Minibinder design against a bacterial ComA operon protein

The binder covers a surface of the ComA operon protein made up of a helix near the N-terminus, the strand that follows it, and the end of a later helix with its adjoining loop. The surface offers hydrophobic side chains to pack against and backbone groups open to hydrogen bonding. Nothing here has been made or assayed, and all structures and outcomes are predictions.

Target sequence: MTLMQSLQMEAVSVTKEAVIYKMPVNEATTQPFGFLHGGATAALAETVASVGAMCHLASTQIAFGLEININHLRSVRTGAVIATATPIHIGRSSHVWDVRVVDEEEHLIAISRCTLAIRTKSA

Starting binder: SVENFDEDNIVALLKAKEADGYTYYRQLYRDDDDEFWIVVQVVDKDGNTVSVTPSDDPYDINQ

This is the structural model for those sequences.
Amino acid sequence: MTLMQSLQMEAVSVTKEAVIYKMPVNEATTQPFGFLHGGATAALAETVASVGAMCHLASTQIAFGLEININHLRSVRTGAVIATATPIHIGRSSHVWDVRVVDEEEHLIAISRCTLAIRTKSA
Amino acid sequence: SVENFDEDNIVALLKAKEADGYTYYRQLYRDDDDEFWIVVQVVDKDGNTVSVTPSDDPYDINQ
């Protein structure tokens, strides 16, 4: 079982220009007081950025998360959150992706920037 | 081609569903020729892949 499965993430759309996943707010993703855990939101942000980066790579390459920053702007107790990753920089050795996270009413929940290192897969 | 399925070529998990002791993974897959596929990977309770089938609807991510 992977972290994406444990946090019940599901793809909404995957293209080279934008990656959109959703994640429910429930007992699997909340902190002890019943709000969406900021760490779960960060995992979602890194996931959509990583998928986006991988869509630009050849089958011989892989992207690893190098750095992520996130600002949590609004708490959420129910429903789902939707993360959208769009590219800022598609480089040979690194990518930078912008991520916006909204609730089901399109209120901004978080903003994030994710840097990924591009590597050749192990033989 | 998906006939030589290699888990290292999985790009992204799109959706997971459990039923009758099996887990059904809908995966975005890029083969060795850099062609994208949506595949359904079926895994048994012991973690073994028992089948990999290309999706008949390559953009149906809700099955």

In the binder's first strand, Leu14 pairs its backbone with that of target Ala11, while Val11, Ala12 and Leu13 rest against the target helices. Arg30 and Asp34, on the second and third strands, reach the loop around target Ser59. Each variant is built on the template, the best design so far, which is initially the starting binder. Edits always name binder residues.

Variant 1. Leu14Gly + Asp31His + Ile61Trp changes the leucine paired with target Ala11, an aspartate grazing target Ser59, and a loop isoleucine lying against target Ala11 and Val12. It scores far below the template, and no reliable complex is predicted. Glycine may loosen the pairing strand as well as removing its side-chain packing.

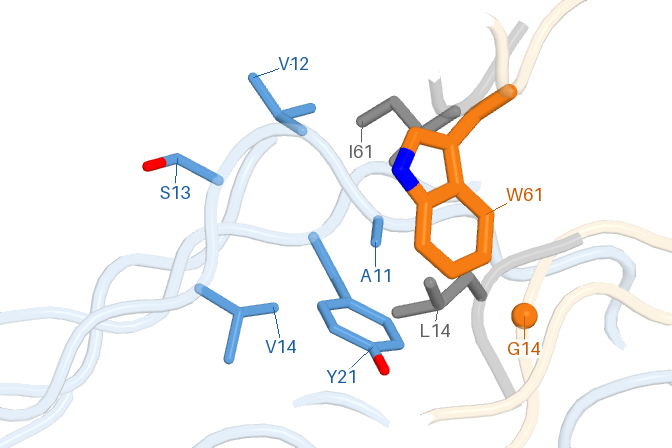
Ile61Trp and Leu14Gly are overlaid on the template's pose, with old side chains gray, new ones orange, and target Ala11, Val12, Val14 and Tyr21 blue. Throughout, dashed lines are the polar contacts of just the one model drawn; the discussion ignores those that don't recur across predictions.

Variant 2. Leu14Arg + Thr23Leu + Ile61Tyr replaces the same residues beside target Ala11, plus a second-strand threonine that brushes target Gln5. The result scores far below the template. Its placement is uncertain, perhaps because charged arginine suits the alanine's surface less well than leucine does.

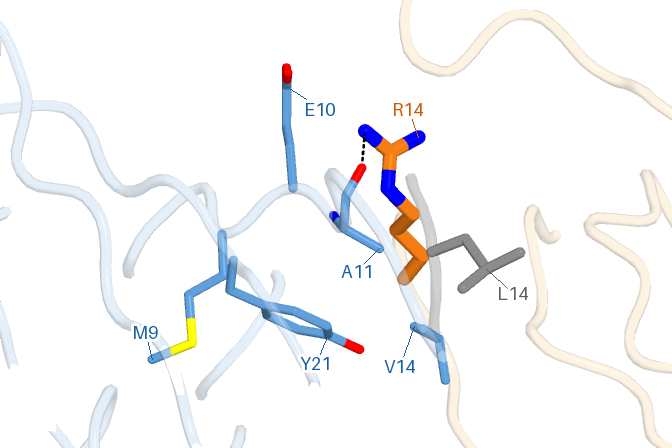
Leu14Arg is shown with target Glu10, Ala11, Val14 and Tyr21.

Variant 3. Leu13Val + Tyr25Ser + Asp34His alters a leucine against target Met4 and Gln5, a second-strand tyrosine hydrogen-bonded to that glutamine, and an aspartate bonded to target Ser59. It scores far below the template, with no dependable docking. The shorter valine and serine may fail to reach the target's N-terminal helix.

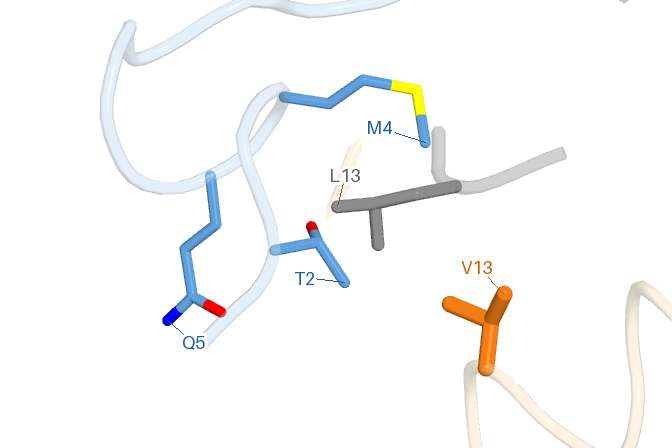
Leu13Val is overlaid on the template's pose near target Thr2, Met4 and Gln5.

Variant 4. Leu14Asn + Arg30Gln exchanges the leucine on target Ala11 and the arginine that hydrogen-bonds to the backbone of target Met54 and Leu57. The pair scores far below the template and leaves the binding mode unresolved. Asparagine is a poor strand former, and glutamine lacks arginine's reach and charge, so either could be responsible.

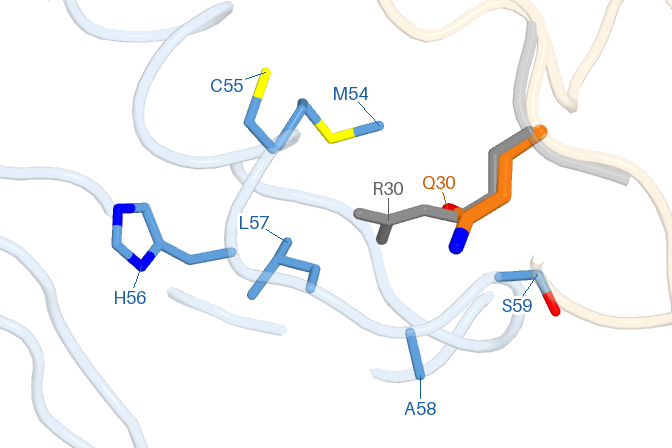
Arg30Gln is overlaid on the template's pose beside target Met54 through Ser59.

Variant 5. Asp8Pro + Tyr25Arg + Leu28Glu affects a loop residue whose backbone bonds to target Lys121, the tyrosine on target Gln5, and a leucine skimming target Val14 and Cys55. This variant scores far below the template. No clear interface emerges; proline may distort the loop, and glutamate brings charge near nonpolar side chains.

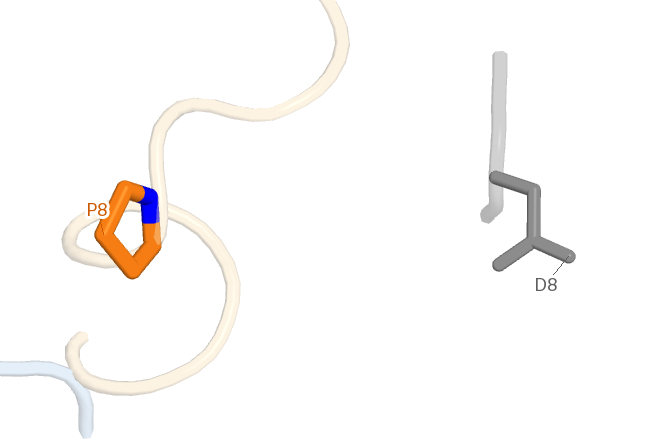
Asp8Pro is overlaid on the template's pose, with no target residue near enough to draw.

Variant 6. Asp8Glu + Asp34Arg replaces one aspartate contacting target Lys121 and another contacting target Ala58 and Ser59. It scores far below the template, without a settled position. A long, positive side chain at position 34 might disturb the area where binder Arg30 also meets the target.

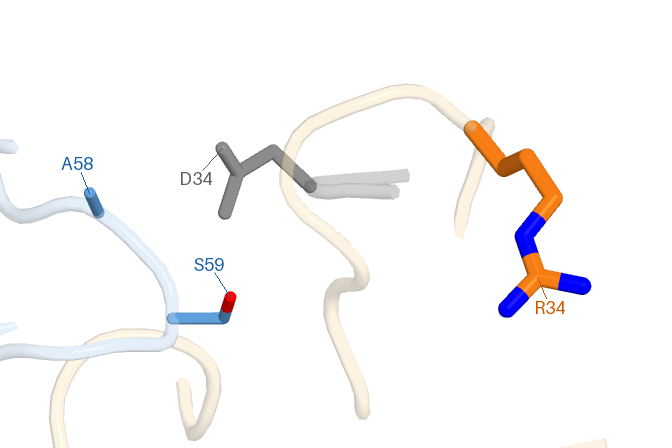
Asp34Arg is overlaid on the template's pose by target Ala58 and Ser59.

Variant 7. Asn9Tyr + Ile61Thr edits a loop asparagine in slight contact with target Lys121 and the isoleucine on target Ala11 and Val12. The design scores far below the template and cannot be placed reliably. Threonine offers less hydrophobic surface, though the added tyrosine could matter as much.

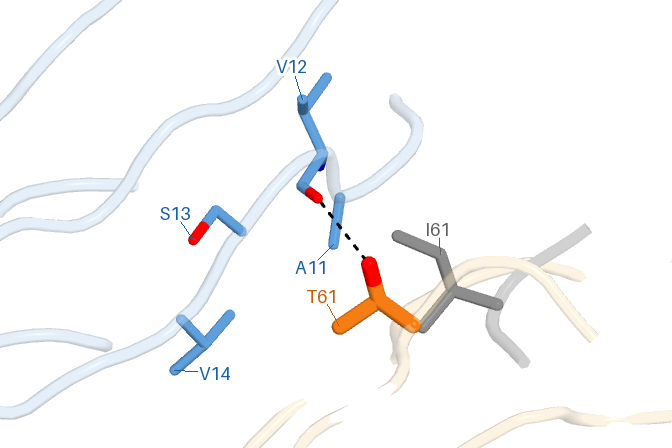
Ile61Thr appears with target Ala11 through Val14.

Variant 8. Ala16Ile + Asp32Glu + Phe36Leu changes an alanine against target Gln5, an aspartate at the fringe of target Ser59, and a third-strand phenylalanine on target Cys55. It scores far below the template, and its docking is uncertain. One possibility is that isoleucine crowds a spot suited to alanine.

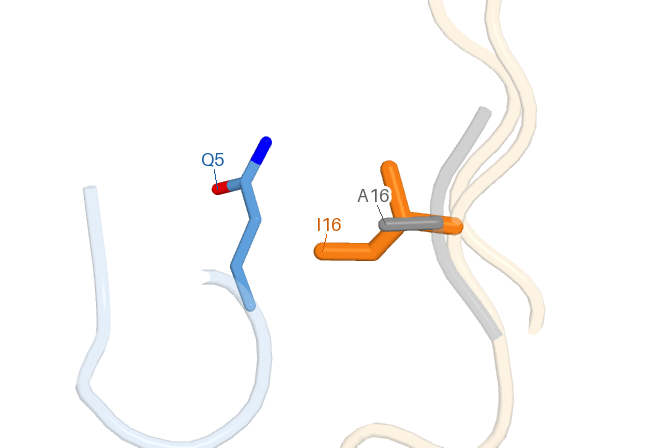
Ala16Ile is drawn beside target Gln5.

Variant 9. Leu13Ala + Tyr25Ile swaps residues that together cover target Met4 and Gln5. The variant scores far below the template, with no trustworthy arrangement of the chains. Alanine probably gives up packing on the methionine, and isoleucine has no hydroxyl to offer the glutamine.

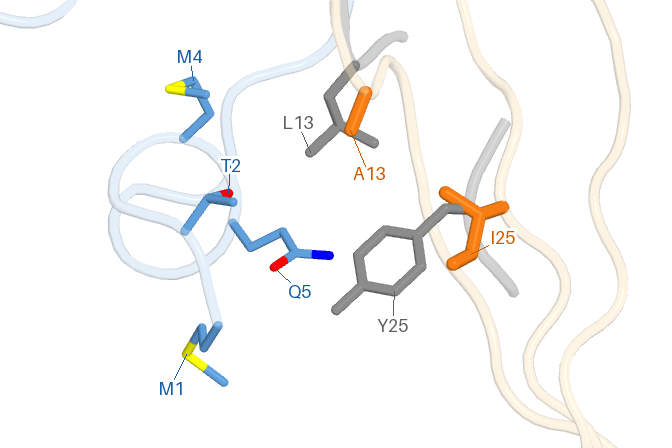
Leu13Ala and Tyr25Ile are shown with target Met1, Thr2, Met4 and Gln5.

Variant 10. Arg30Lys + Asp34Gly + Tyr59Phe alters the residues bonded to the target's Met54 to Ser59 stretch, along with a loop tyrosine that has no lasting target contact. It scores far below the template. The complex is poorly defined, plausibly because lysine and glycine cannot sustain the hydrogen bonds along that stretch.

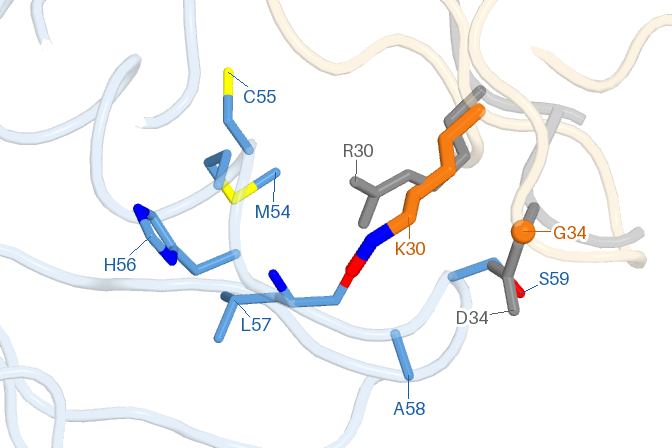
Arg30Lys and Asp34Gly appear beside target Met54 through Ser59.

Variant 11. Asp8Asn + Leu14His changes residues whose backbones bond to target Lys121 and Ala11, respectively. This pair scores far below the template and yields no convincing complex. Every replacement of Leu14 so far fares badly, suggesting that its aliphatic side chain matters, although each comes with other edits.

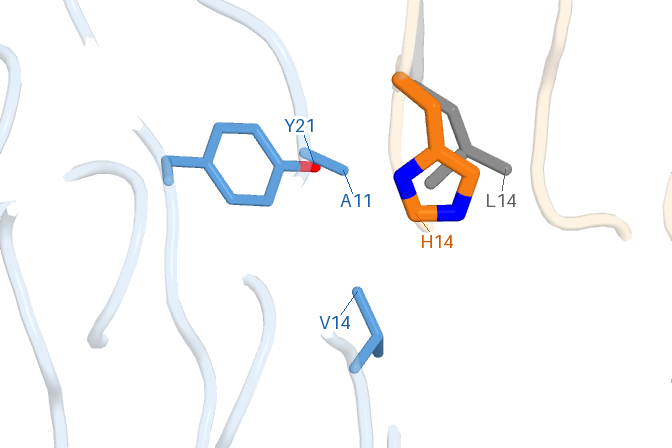
Leu14His is overlaid on the template's pose near target Ala11, Val14 and Tyr21.

Variant 12. Lys15Ser + Tyr59Ile replaces a first-strand lysine lying against target Glu10 and the unengaged loop tyrosine. It scores far above the template and takes its place, carrying both edits forward. Ser15 still meets target Glu10, and Ile59 has no stable contact. Elsewhere, Ile61 gains a backbone-to-backbone hydrogen bond with target Lys16 and packing against target Lys16 and Cys55. Leu13 leaves target Gln5, and Asp34 loses contacts with target Ala58 and Ser59. The smaller serine may let the binder settle differently, but the contacts at the edited positions do not explain the gain.

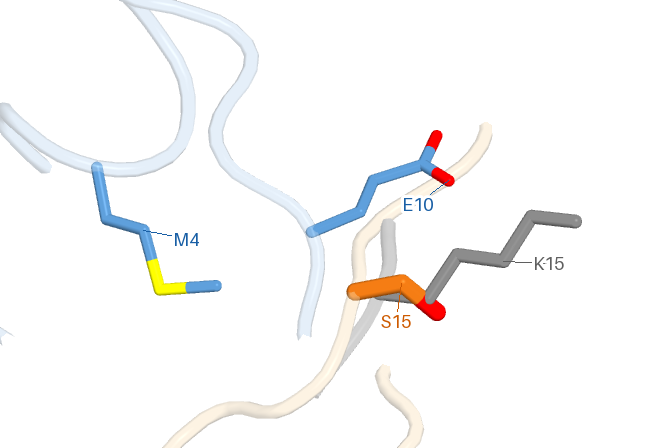
Lys15Ser is shown with target Met4 and Glu10.

Variant 13. Asp34Gly + Asp57Lys + Ile59Tyr edits a third-strand residue and two loop residues, none now in steady contact with the target. It scores above the template and becomes the new one, with all three edits kept. Gly34 and Lys57 remain unengaged, while the restored Tyr59 hydrogen-bonds to the backbone of target Val14, and Ile61 adds packing against target Val14 and Thr15. Tyrosine's hydroxyl probably helps seat this loop. Its return also suggests that Ser15 is the useful edit in variant 12.

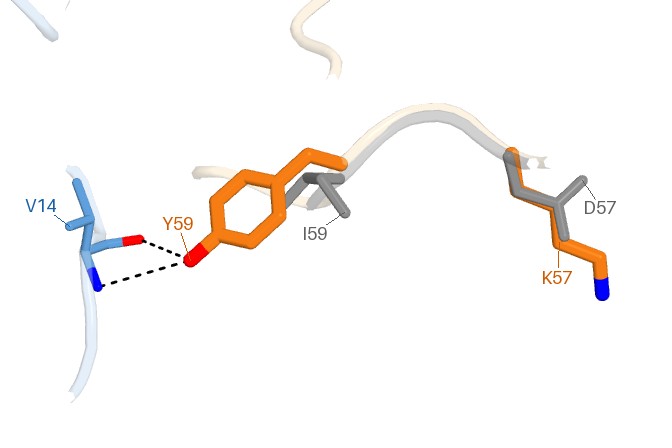
Ile59Tyr and Asp57Lys are drawn with target Val14.

Variant 14. Arg30Lys + Lys57Asp changes the arginine now bonded to the backbone of target Met54, Leu57 and Ala58, and reverts the unengaged loop lysine. The result scores far below the template. Lys30 bonds only to target Leu57, and Ile61 loses its backbone bond to target Lys16. Lysine's amine probably cannot bridge carbonyls as arginine's broad guanidinium does, though the charge reversal at position 57 may contribute.

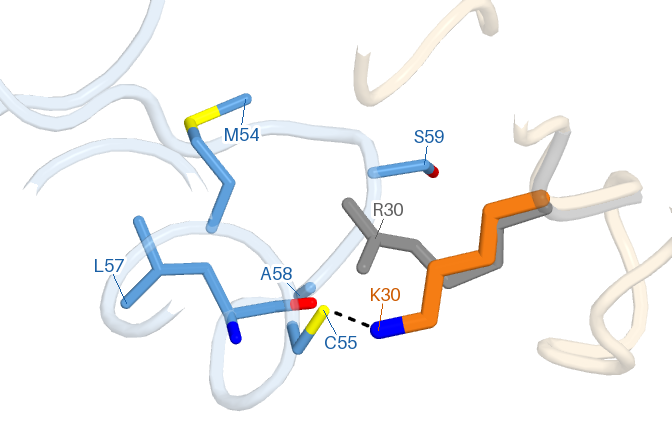
Arg30Lys appears with target Met54, Cys55, Leu57, Ala58 and Ser59.

Variant 15. Asp8Gln + Tyr59Leu + Gln63Leu alters loop residues that contact target Lys121, Val14 and Thr15, respectively. It scores below the template. Gln8 keeps the backbone bond, but Leu59 loses target Val14, Leu63 only grazes target Thr15, and Ile61 no longer packs against either. The cost therefore seems to lie in the binder's C-terminal loop.

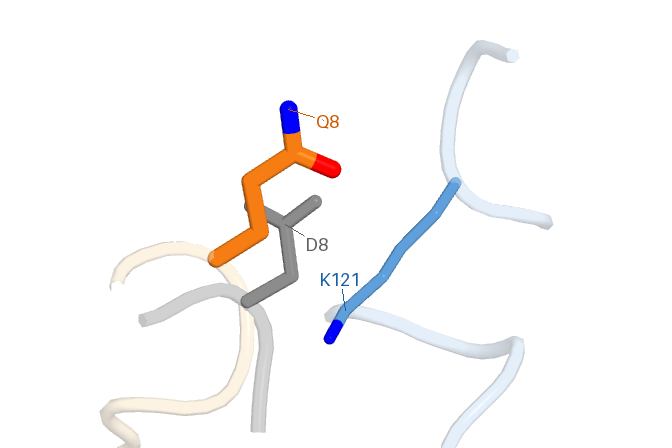
Asp8Gln is shown beside target Lys121.

Variant 16. Val11Leu + Ala16Leu + Arg30Ala changes a valine against target Met54 and Cys55, the alanine on target Gln5, and the arginine bonded to the target's backbone. It scores far below the template, with no reliable placement. Alanine cannot supply arginine's hydrogen bonds, and the leucines may overfill the space under the first strand.

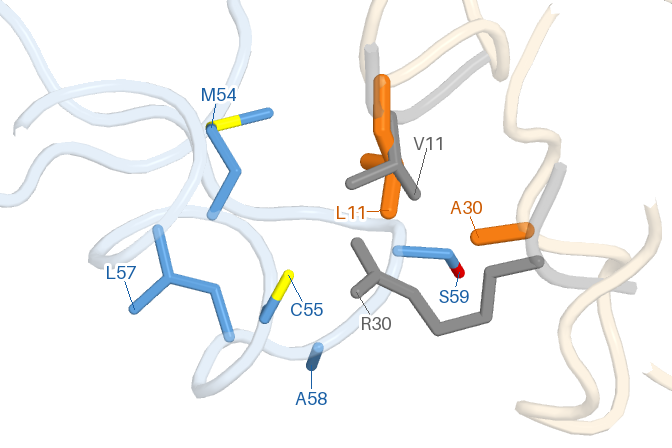
Arg30Ala and Val11Leu are drawn with target Met54, Cys55, Leu57 and Ala58.

Variant 17. Ser15Lys + Tyr25Gln replaces the serine against target Glu10 and the tyrosine against target Gln5. This design scores far below the template, and its interface is unresolved. That fits a preference for serine at position 15, but losing the aromatic ring could also explain it.

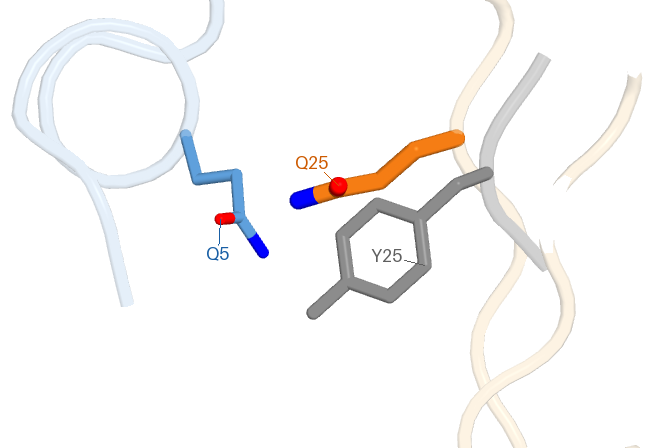
Tyr25Gln is overlaid on the template's pose next to target Gln5.

Variant 18. Phe36Met + Ile61Trp + Gln63Leu edits a phenylalanine now just brushing target Cys55, the isoleucine against target Val14, Thr15, Lys16 and Cys55, and the glutamine on target Thr15. It scores below the template. Met36 and Leu63 make only marginal contact. Trp61 keeps the backbone bond to target Lys16 but loses target Val14, and Arg30 loses its bond to target Ala58. The bulky indole may nudge the binder out of register.

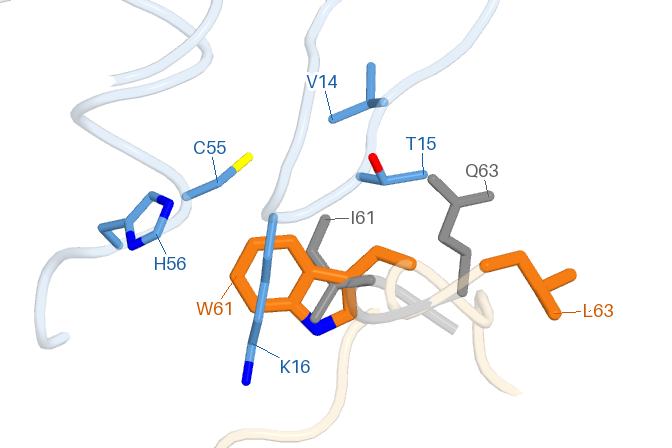
Ile61Trp and Gln63Leu appear with target Val14, Thr15, Lys16 and Cys55.

The best design is variant 13, which differs from the start by Lys15Ser + Asp34Gly + Asp57Lys. It scores far above the starting binder, and its interface is predicted with confidence.

Final binder: SVENFDEDNIVALLSAKEADGYTYYRQLYRDDDGEFWIVVQVVDKDGNTVSVTPSDKPYDINQ

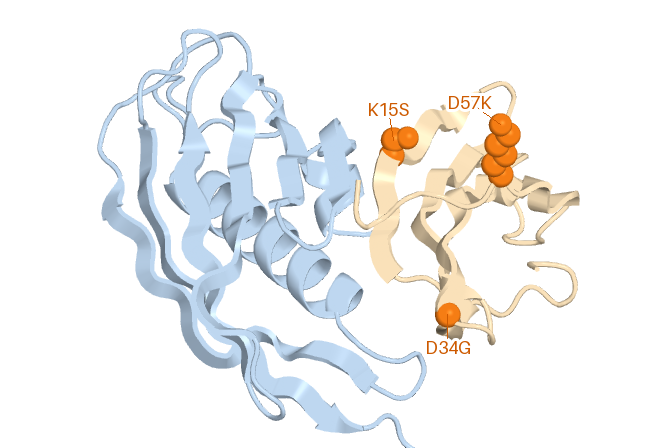
The whole final complex shows the target in pale blue, the binder in pale orange, and side chains that differ from the start as orange spheres.

The predictions favor a binder that hydrogen-bonds to this target's exposed backbone and packs modest hydrophobic side chains alongside. Since no edit is tried alone, each positional preference is an inference. In the first strand, they favor Leu14 paired with target Ala11, Leu13 on target Met4, compact Val11, Ala12 and Ala16 against the helices, and a small serine at position 15. Beyond it, they favor aromatic Tyr25 over target Gln5, Arg30 bridging the backbone of target Met54, Leu57 and Ala58, Tyr59 bonding to target Val14, and aliphatic Ile61 paired with target Lys16. Position 34 tolerates glycine in the final setting. The predictions argue against glycine or polar residues at 14, smaller residues at 13, added bulk at 16 or 61, loss of the ring at 25, and replacing Arg30, even with lysine.